Mutating a minibinder against a thiol:disulfide interchange protein

The target is a thiol:disulfide interchange protein from Burkholderiales, a type of enzyme that helps other proteins form or rearrange disulfide bonds.

Target sequence: MLLAAVLAVAALGGCSRSGSGDAADGQRSAAAAPAVSPEAAYGLAAGGSGVQVGQLMAANTVYVFFDPQCPHCASLWQASKPLLGKLKMVWVPVELMGAESGKLGAAILASPQPVEALERHESLVSQRAPLTAPPADEGARAKIAANTELFGKLGAESVPTLYFRHAKSGQYGSHSGTVSTEQLKAMVGL

Starting minibinder sequence: QDDEDMSEEEAEREARRNYPEFFRDRRGRREYERLRRFKPYFDHPRAFRRWLRRQYEEWRRRYRR

Predicted starting complex, target first:
């Protein structure tokens, strides 16, 4: 695996055997941006404002970035419910699919009963029911804006996106898209 | 036939018919182009249509003020 560590160098050497330094100048500039490590991404995701659900005493948290208008996010919510007796999640609303997403997410965060609000909302999405947002709380709207900025900083491009730490191996990971209950169990080490 | 290409073409024809203000100027065209990228998030054409109608109505209200 010596070559694996050198492969960042090999993106230079192995592929560009031109032997001329002329192309390398432009390559170095383009390759400057570092990837966010899985552990760093998990740490950043923990900074989101969301709804805590499930077993609050669980050692690890799953952070779920979601858009309130996203049907695949509702599928993930339904898949997650059987695991909430053992799993802690934080559902972090973002505004990707229009201004209504921000209003809906803000209403969930501002609710005196956020867990019930999230459940009701995702049930309505699953039923393909009409979604109506009450007037937005300004503080809650600011949290949605911050969450949406954070989603971009993580390099996430779609919802739902999960950030997690495996309960048995301690490995950090992420996943884009919905998963089944069994896939979620395996992913988080339950 | 390429169902994806036909589907996008059909969606735009429908949008031009139902939501003409999207296509009146550059601002509306930009908003439509942004919104149509979310079509794959919907498993059912009816759900996409309902969502798009809501986005159009919200967008119109914002630019009518």
């Amino acid at each position: 695996m010596l070559l694996a560590a050198v492969l960042a160098v090999a993106a230079l050497g192995g592929c560009s055997r031109s032997g001329s330094g002329d192309a390398a100048d432009g390559q170095r500039s383009a390759a400057a941006a570092p990837a966010v490590s899985p552990e760093a991404a998990y740490g950043l995701a923990a900074g989101g404002s969301g709804v805590q659900v499930g077993q609050l005493m669980a050692a690890n948290t799953v952070y779920v970035f979601f858009d309130p208008q996203c049907p695949h996010c509702a599928s993930l919510w339904q898949a997650s419910k059987p695991l909430l007796g053992k799993l802690k999640m934080v559902w972090v609303p973002v505004e990707l699919m229009g201004a209504e997403s921000g209003k809906l997410g803000a209403a969930i965060l501002a609710s005196p009963q956020p867990v019930e609000a999230l459940e009701r909302h995702e049930s309505l999405v699953s039923q393909r029911a009409p979604l109506t947002a009450p007037p937005a709380d300004e503080g809650a709207r600011a949290k949605i804006a911050a969450n949406t900025e954070l989603f971009g900083k993580l390099g996430a491009e779609s919802v739902p996106t999960l950030y997690f730490r495996h309960a048995k191996s301690g490995q950090y990971g992420s996943h884009s898209g919905t998963v089944s209950t069994e896939q979620l169990k395996a992913m988080v080490g339950l | 036939q390429d169902d994806e290409d036909m589907s996008e073409e059909e969606a735009e024809r429908e949008a031009r018919r139902n939501y003409p203000e999207f296509f009146r100027d550059r601002r509306g065209r930009r908003e439509y182009e942004r919104l149509r990228r979310f079509k794959p998030y919907f498993d059912h054409p009816r759900a996409f249509r309902r969502w798009l109608r809501r986005q159009y109505e919200e967008w119109r209200r914002r630019y009518r003020r």

The target's site consists mostly of loops, including Gln69, Cys70, Leu96 to Gly98, Arg128 and Glu157 to Val159, while helices supply Pro71, His72, Ser75 and Glu100. The binder has 65 residues, and below, every number up to 65 is the binder's and every higher one the target's. All structures and binding effects here are computed, not measured. Each candidate is made from the baseline, the best design so far, and compared with it.

The first candidate carries Phe38→Met/Gln55→Glu/Glu58→Arg, in helices 3 and 4. The starting design cannot be placed reliably on the target, so the original contacts are unknown. This variant's engagement with the target likely fades. It cannot be placed either, leaving no structural explanation, and the starting design remains the baseline.

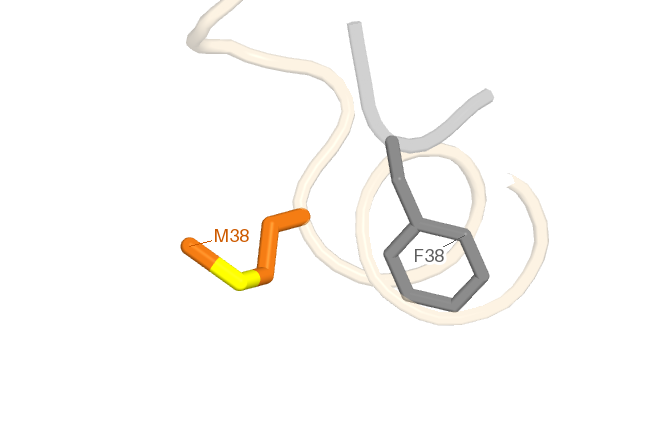
Phe38→Met, with the old binder laid onto the new pose; close-ups show the old side chain in gray, the new in orange and target residues, when near enough, in blue. Throughout, dashed lines are the polar contacts of just the one model drawn; the description keeps to bonds found in a majority of the models.

Pro40→Ser changes a helix 3 residue whose contacts are likewise unknown. It is predicted to make the design a tighter binder, and becomes the baseline. The complex now has a credible arrangement, although Ser40 only grazes the target's His72. Proline restricts the backbone and lacks an amide hydrogen, so the benefit may come from relaxing the local shape.

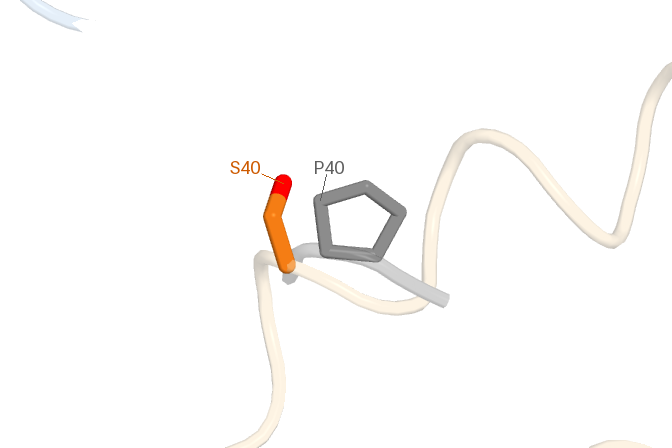
Pro40→Ser, with no target residue near enough to draw.

His44→Phe/Ala47→Asp alters a loop histidine that hydrogen-bonds to and rests against the target's Arg128, and a helix 4 alanine with no lasting contact. The predicted effect on binding is strongly favorable, and both mutations are kept. Phe44 lies against Arg128, Asp47 forms a salt bridge with it, and Trp51 gains a hydrogen bond to the backbone of Met97. An aromatic ring and a carboxylate plausibly suit arginine's flat, positive end, though this candidate cannot divide the credit.

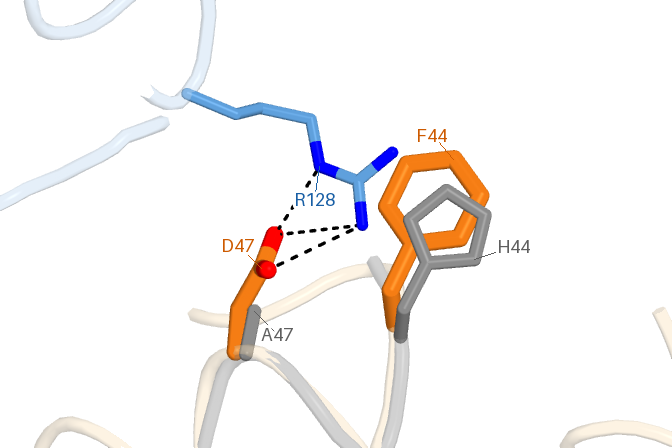
His44→Phe/Ala47→Asp beside target Arg128.

Asp47→Asn/Trp51→Tyr/Arg54→Tyr falls within helix 4. Asp47 pairs with Arg128 and Arg54 brushes Gln69, while Trp51 leans on Met97 and hydrogen-bonds to its backbone and to Gln69. Predicted affinity turns out much lower, and the baseline stands. No dependable complex emerges. Losing the negative charge, the large indole ring or both could be responsible.

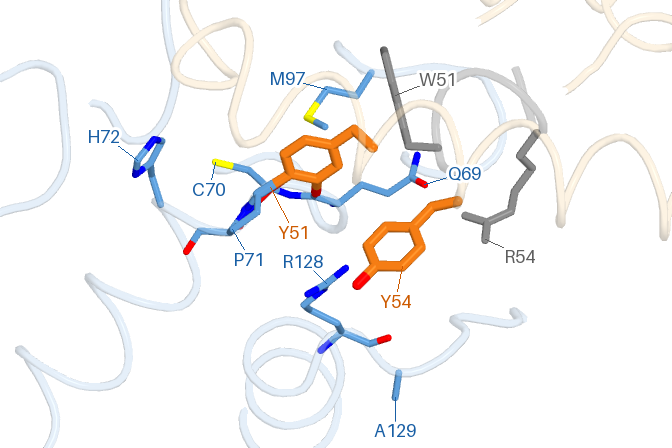
Trp51→Tyr/Arg54→Tyr among target residues including Gln69, Met97 and Arg128.

Tyr41→Phe/Phe44→Ser/Asp47→Gln replaces two partners of Arg128, along with a helix 3 tyrosine that nestles against Cys70, Met97 and Val159 and hydrogen-bonds to the Val159 backbone. Modelled engagement fades sharply, so the mutations are dropped. Phe41 adds contacts with Leu96, Ser158 and the His72 backbone but loses the bond to Val159. Ser44 scarcely reaches Arg128, and Gln47 rests on Pro71 with no salt bridge. The added packing apparently cannot make up for these losses.

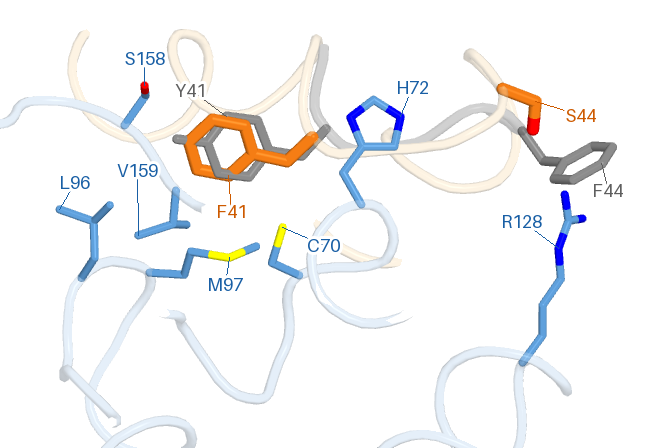
Tyr41→Phe/Phe44→Ser with target residues including Cys70, Met97, Arg128 and Val159.

Arg50→Tyr changes a helix 4 residue that only skims Arg128. It likely makes the design a far looser binder than the baseline, and is discarded. The variant has no clear placement on the target. So light an original contact does not explain the loss, although a rigid ring may fit poorly where a flexible chain sat.

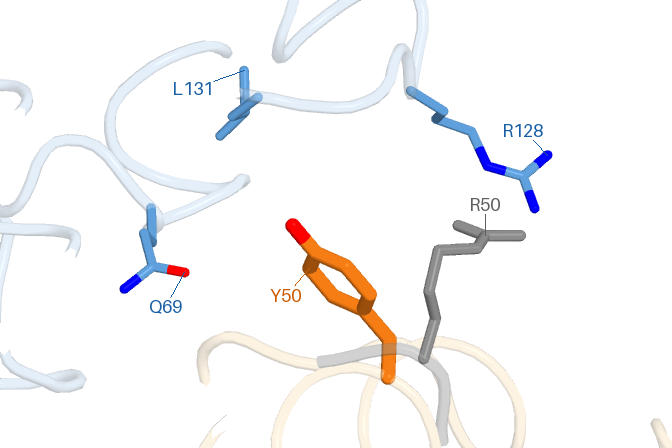
Arg50→Tyr laid onto the earlier design's pose, with target Gln69, Arg128 and Leu131.

Ser40→Asp/Phe44→Ser replaces the serine that grazes His72 and the ring that lies on Arg128. The computed call on binding is unfavorable, and the baseline holds. Asp40 still just reaches His72, but Ser44 has no stable contact, and Trp51 loses its bond to the Met97 backbone even as Tyr41 picks up Ser158. The contacts point toward position 44, without excluding a cost from Asp40.

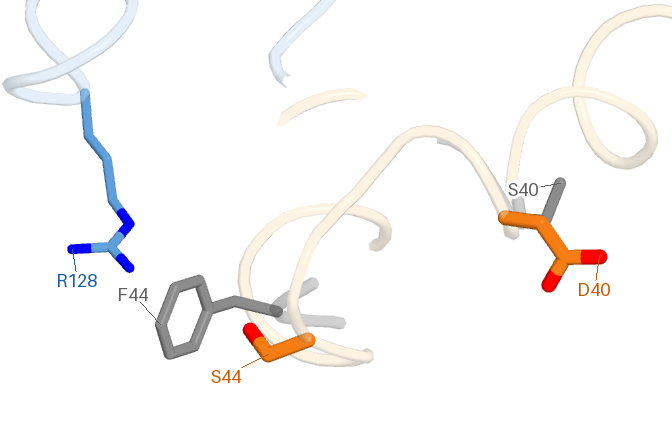
Ser40→Asp/Phe44→Ser with target Arg128.

Glu8→Asp shortens a helix 1 side chain that has no regular partner on the target. Predicted affinity turns out essentially unchanged, and the baseline keeps Glu8. Aspartate also stays out of the interface and carries the same charge, which probably explains the indifference.

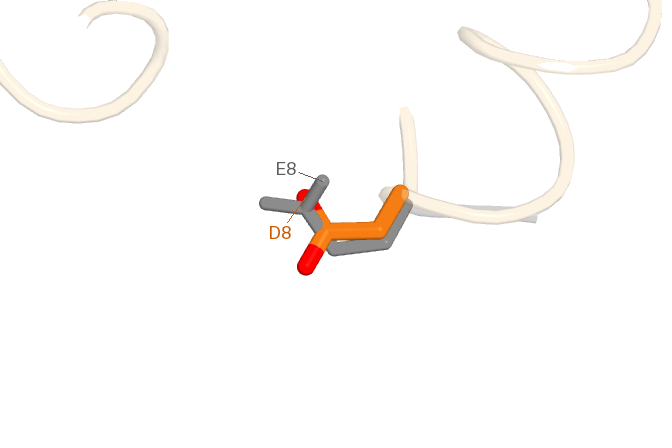
Glu8→Asp, with the old binder laid onto the new pose and no target residue in range.

Gln55→Met alters a helix 4 residue in light contact with Gln69, Met97 and Gly98. Engagement likely weakens greatly, and glutamine stays. Met55 grazes only Met97, and other contacts shift: Tyr41 trades its packing against Val159 for His72, Asp43 leaves His72 for a salt bridge with Arg128, and Phe44 comes off Arg128. The polar amide may therefore help set how the whole binder sits.

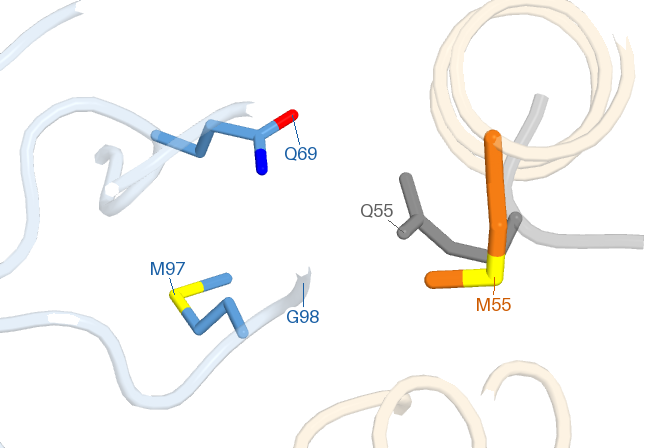
Gln55→Met near target Gln69, Met97 and Gly98.

Phe44→Ser, now alone, removes the loop's ring from Arg128. The design is predicted to be a looser binder, so phenylalanine is retained. Ser44 finds no lasting partner, Tyr41 gains Ser158, and Trp51 again loses its bond to the Met97 backbone. This mutation is thus enough to produce the shifts seen alongside Asp40, suggesting that the ring both covers Arg128 and helps position helix 4.

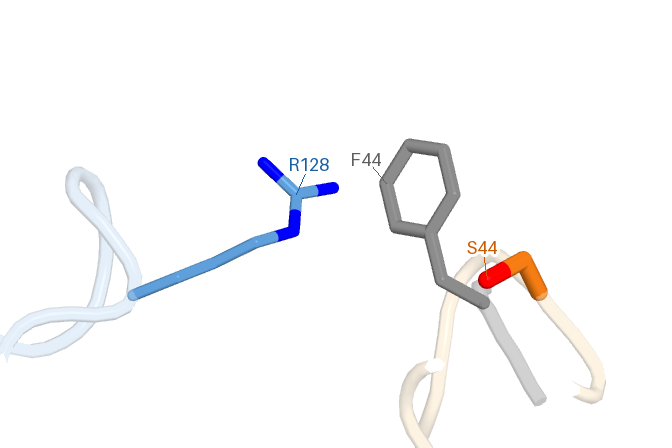
Phe44→Ser beside target Arg128.

Phe44→Ser/Asp47→Glu combines that mutation with a longer acid at the position paired with Arg128. Computed affinity comes out far lower, and neither is kept. Glu47 lies along Arg128 and preserves the salt bridge, Asp43 forms another, and Tyr41 reaches Ser158. However, Ser44 is disengaged, the Trp51 bond to Met97 is gone, and Glu58 approaches the target's similarly charged Glu100. Since the loss exceeds that of Ser44 alone, the acid's length probably matters as well as its charge.

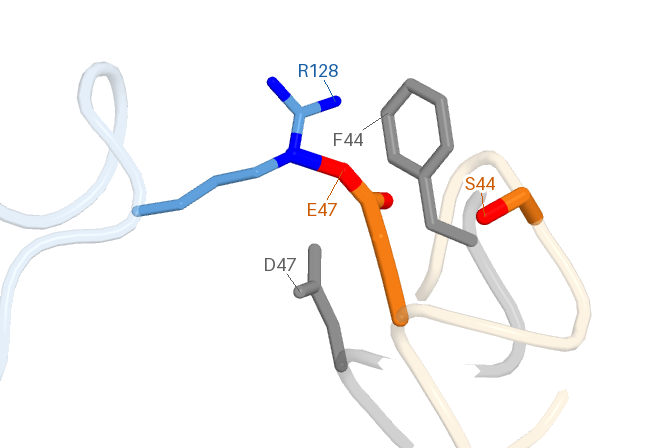
Phe44→Ser/Asp47→Glu with target Arg128.

Asp43→Pro/Phe44→Ala/Glu58→Met changes a loop aspartate hydrogen-bonded to His72, the ring on Arg128, and a helix 4 glutamate without a steady partner. The prediction for binding is strongly unfavorable, and the baseline is unchanged. Pro43 meets Pro71 and Met58 meets Glu100, but Ala44 loses touch with the target and Trp51 gives up its bond to Met97. This echoes the serine variants at position 44, though proline may also distort the loop.

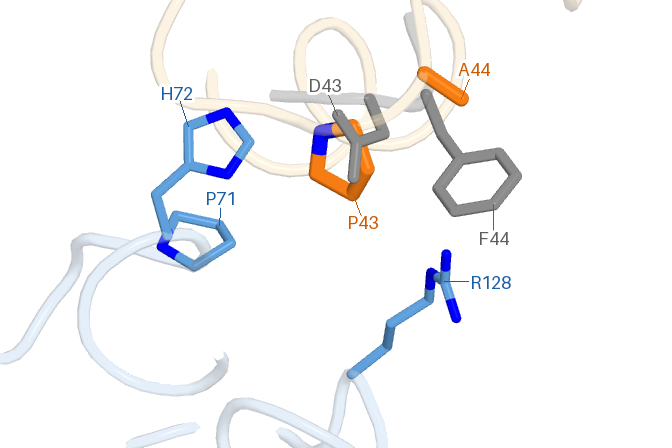
Asp43→Pro/Phe44→Ala near target Pro71, His72 and Arg128.

Tyr41→Phe/Asp47→Gln leaves Phe44 in place while changing the tyrosine bonded to the Val159 backbone and the aspartate paired with Arg128. Engagement is expected to fall steeply, and the pair is set aside. The binder no longer adopts a trustworthy position. The hydroxyl, the negative charge or both probably help anchor it, but neither mutation is isolated here.

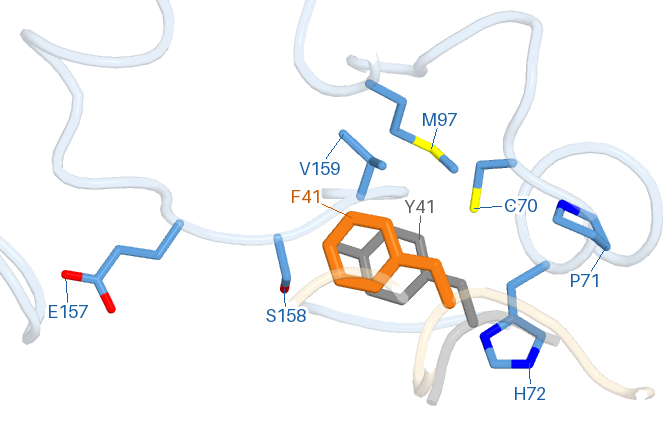
Tyr41→Phe among target residues including Cys70, Met97, Ser158 and Val159.

Phe38→Met, by itself, replaces a helix 3 ring that sits against Leu96 and Met97. It likely yields a much looser binder, so Phe38 remains. The model gives no reliable complex to inspect. Methionine is also hydrophobic, which suggests that this patch needs the broad, rigid face of a ring as well as nonpolar character.

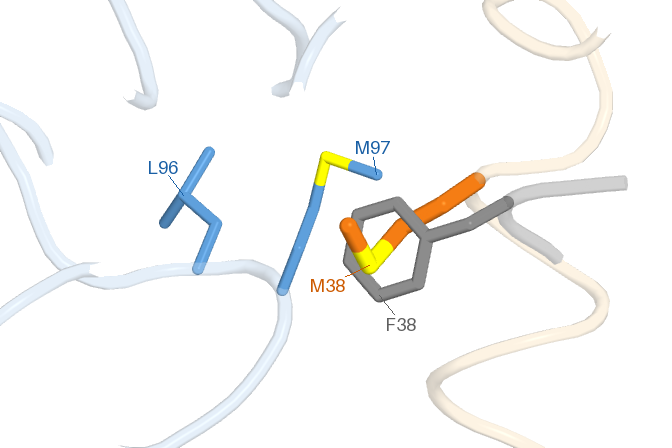
Phe38→Met laid onto the earlier design's pose, with target Leu96 and Met97.

Arg34→Lys changes a helix 3 residue that hydrogen-bonds to the backbone of Leu96. The computed call on binding is neutral, and the baseline keeps arginine. Lys34 makes no persistent contact, so that hydrogen bond seems to contribute little, perhaps because water serves the backbone equally well.

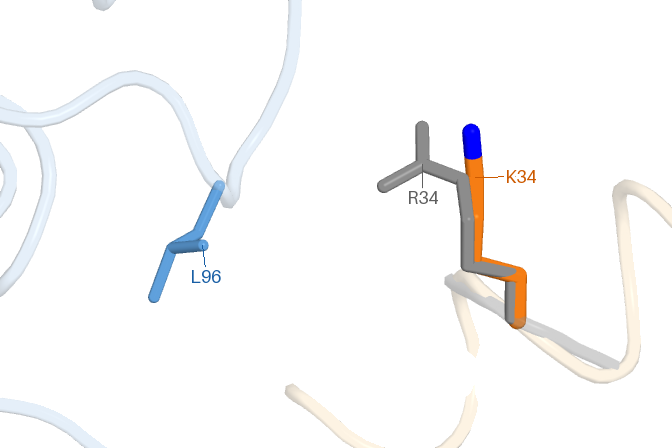
Arg34→Lys beside target Leu96.

Phe22→Leu/Asp43→Tyr/Arg46→Ser spans helix 2, the loop and helix 4. Of the original residues, only Asp43 consistently touches the target, through its hydrogen bond to His72. Predicted affinity turns out higher, and all three mutations enter the baseline. Tyr43 lies against Pro71 and His72 and hydrogen-bonds to Ser75, Ser46 hydrogen-bonds to Arg128, and Leu22 stays clear of the interface. The Ser40 backbone also bonds to His72 and Tyr41 reaches Ser158, although Arg50 now sits near the positive Arg128. Tyr43 and Ser46 are plausible contributors, but their effects cannot be separated from each other or from Leu22.

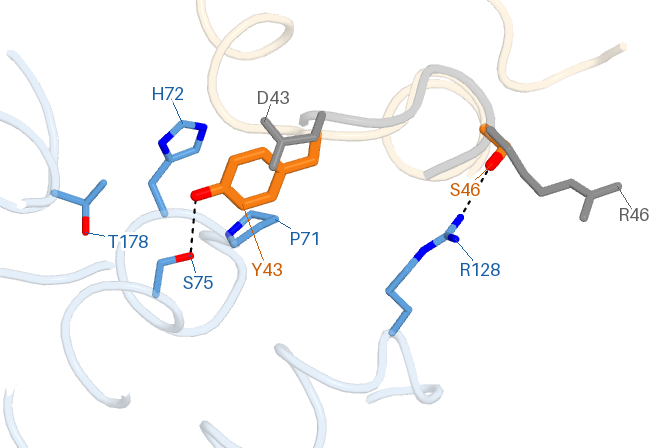
Asp43→Tyr/Arg46→Ser with target Pro71, His72, Ser75, Arg128 and Thr178.

Phe44→Asn/Asp47→Ala/Gln55→Asn replaces the ring and acid at Arg128 and shortens a glutamine that now brushes Met97, Gly98 and Glu100. Engagement likely fades drastically, and the baseline stays. The variant's position on the target is uncertain. Removing two partners of Arg128 is a reasonable explanation, and Asn55 may add to the cost.

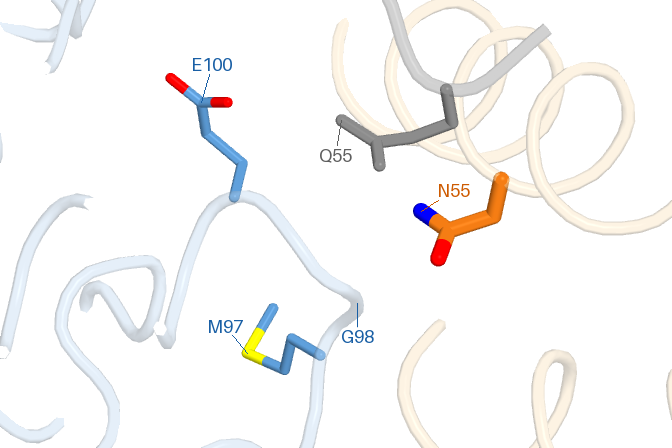
Gln55→Asn near target Met97, Gly98 and Glu100.

Phe38→Ser/Phe42→Trp/Phe44→Arg changes three rings: Phe38 on Leu96 and Met97, the loop's Phe42 on Pro71 and Met97, and Phe44 on Arg128. The result is predicted to be a far looser binder and is not kept. No convincing complex forms. Serine probably uncovers the hydrophobic patch, tryptophan may crowd its neighbors, and arginine could repel Arg128.

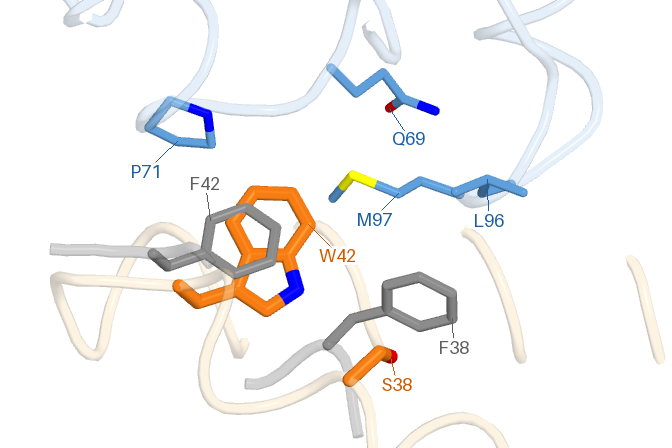
Phe38→Ser/Phe42→Trp laid onto the earlier design's pose, with target Gln69, Pro71, Leu96 and Met97.

The best design overall carries Phe22→Leu/Pro40→Ser/Asp43→Tyr/His44→Phe/Arg46→Ser/Ala47→Asp. It is predicted to bind far better than the starting design, and its interface is modelled with confidence.

Final sequence: QDDEDMSEEEAEREARRNYPELFRDRRGRREYERLRRFKSYFYFPSDFRRWLRRQYEEWRRRYRR

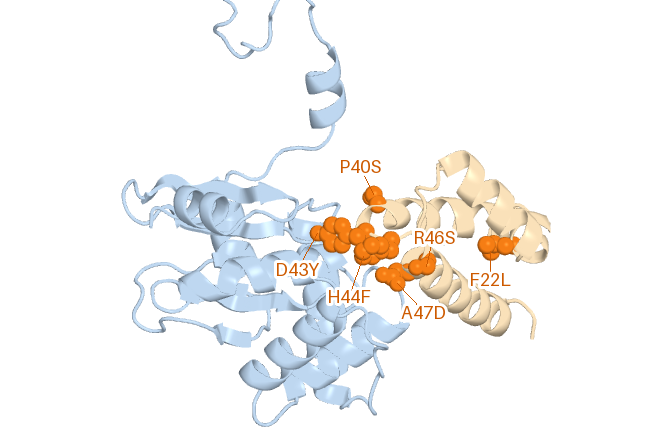
The whole final complex, with the target in pale blue, the binder in pale orange and side chains that differ from the start as orange spheres.

For this target, the predictions favor a cluster of aromatic side chains around Met97. Phe38 covers Leu96 and Met97, Phe42 spans Pro71 and Met97, and Tyr41 and Trp51 combine packing with hydrogen bonds to the backbones of Val159 and Met97, respectively. Tyr43 extends the cluster toward His72 and Ser75. At Arg128, they favor phenylalanine at position 44 and the short acid aspartate at 47, accompanied in the final model by a hydrogen bond from Ser46 and a salt bridge from Asp3. Arg54 adds polar links to Gln69 and Glu100.

The predictions also prefer serine to proline at position 40, and argue against methionine at 38, small side chains at 44, and combinations that neutralize or lengthen Asp47. Light contact does not make a position free to change: tyrosine at 50 and methionine at 55 each carry a large predicted cost, so arginine and glutamine are the favored choices there.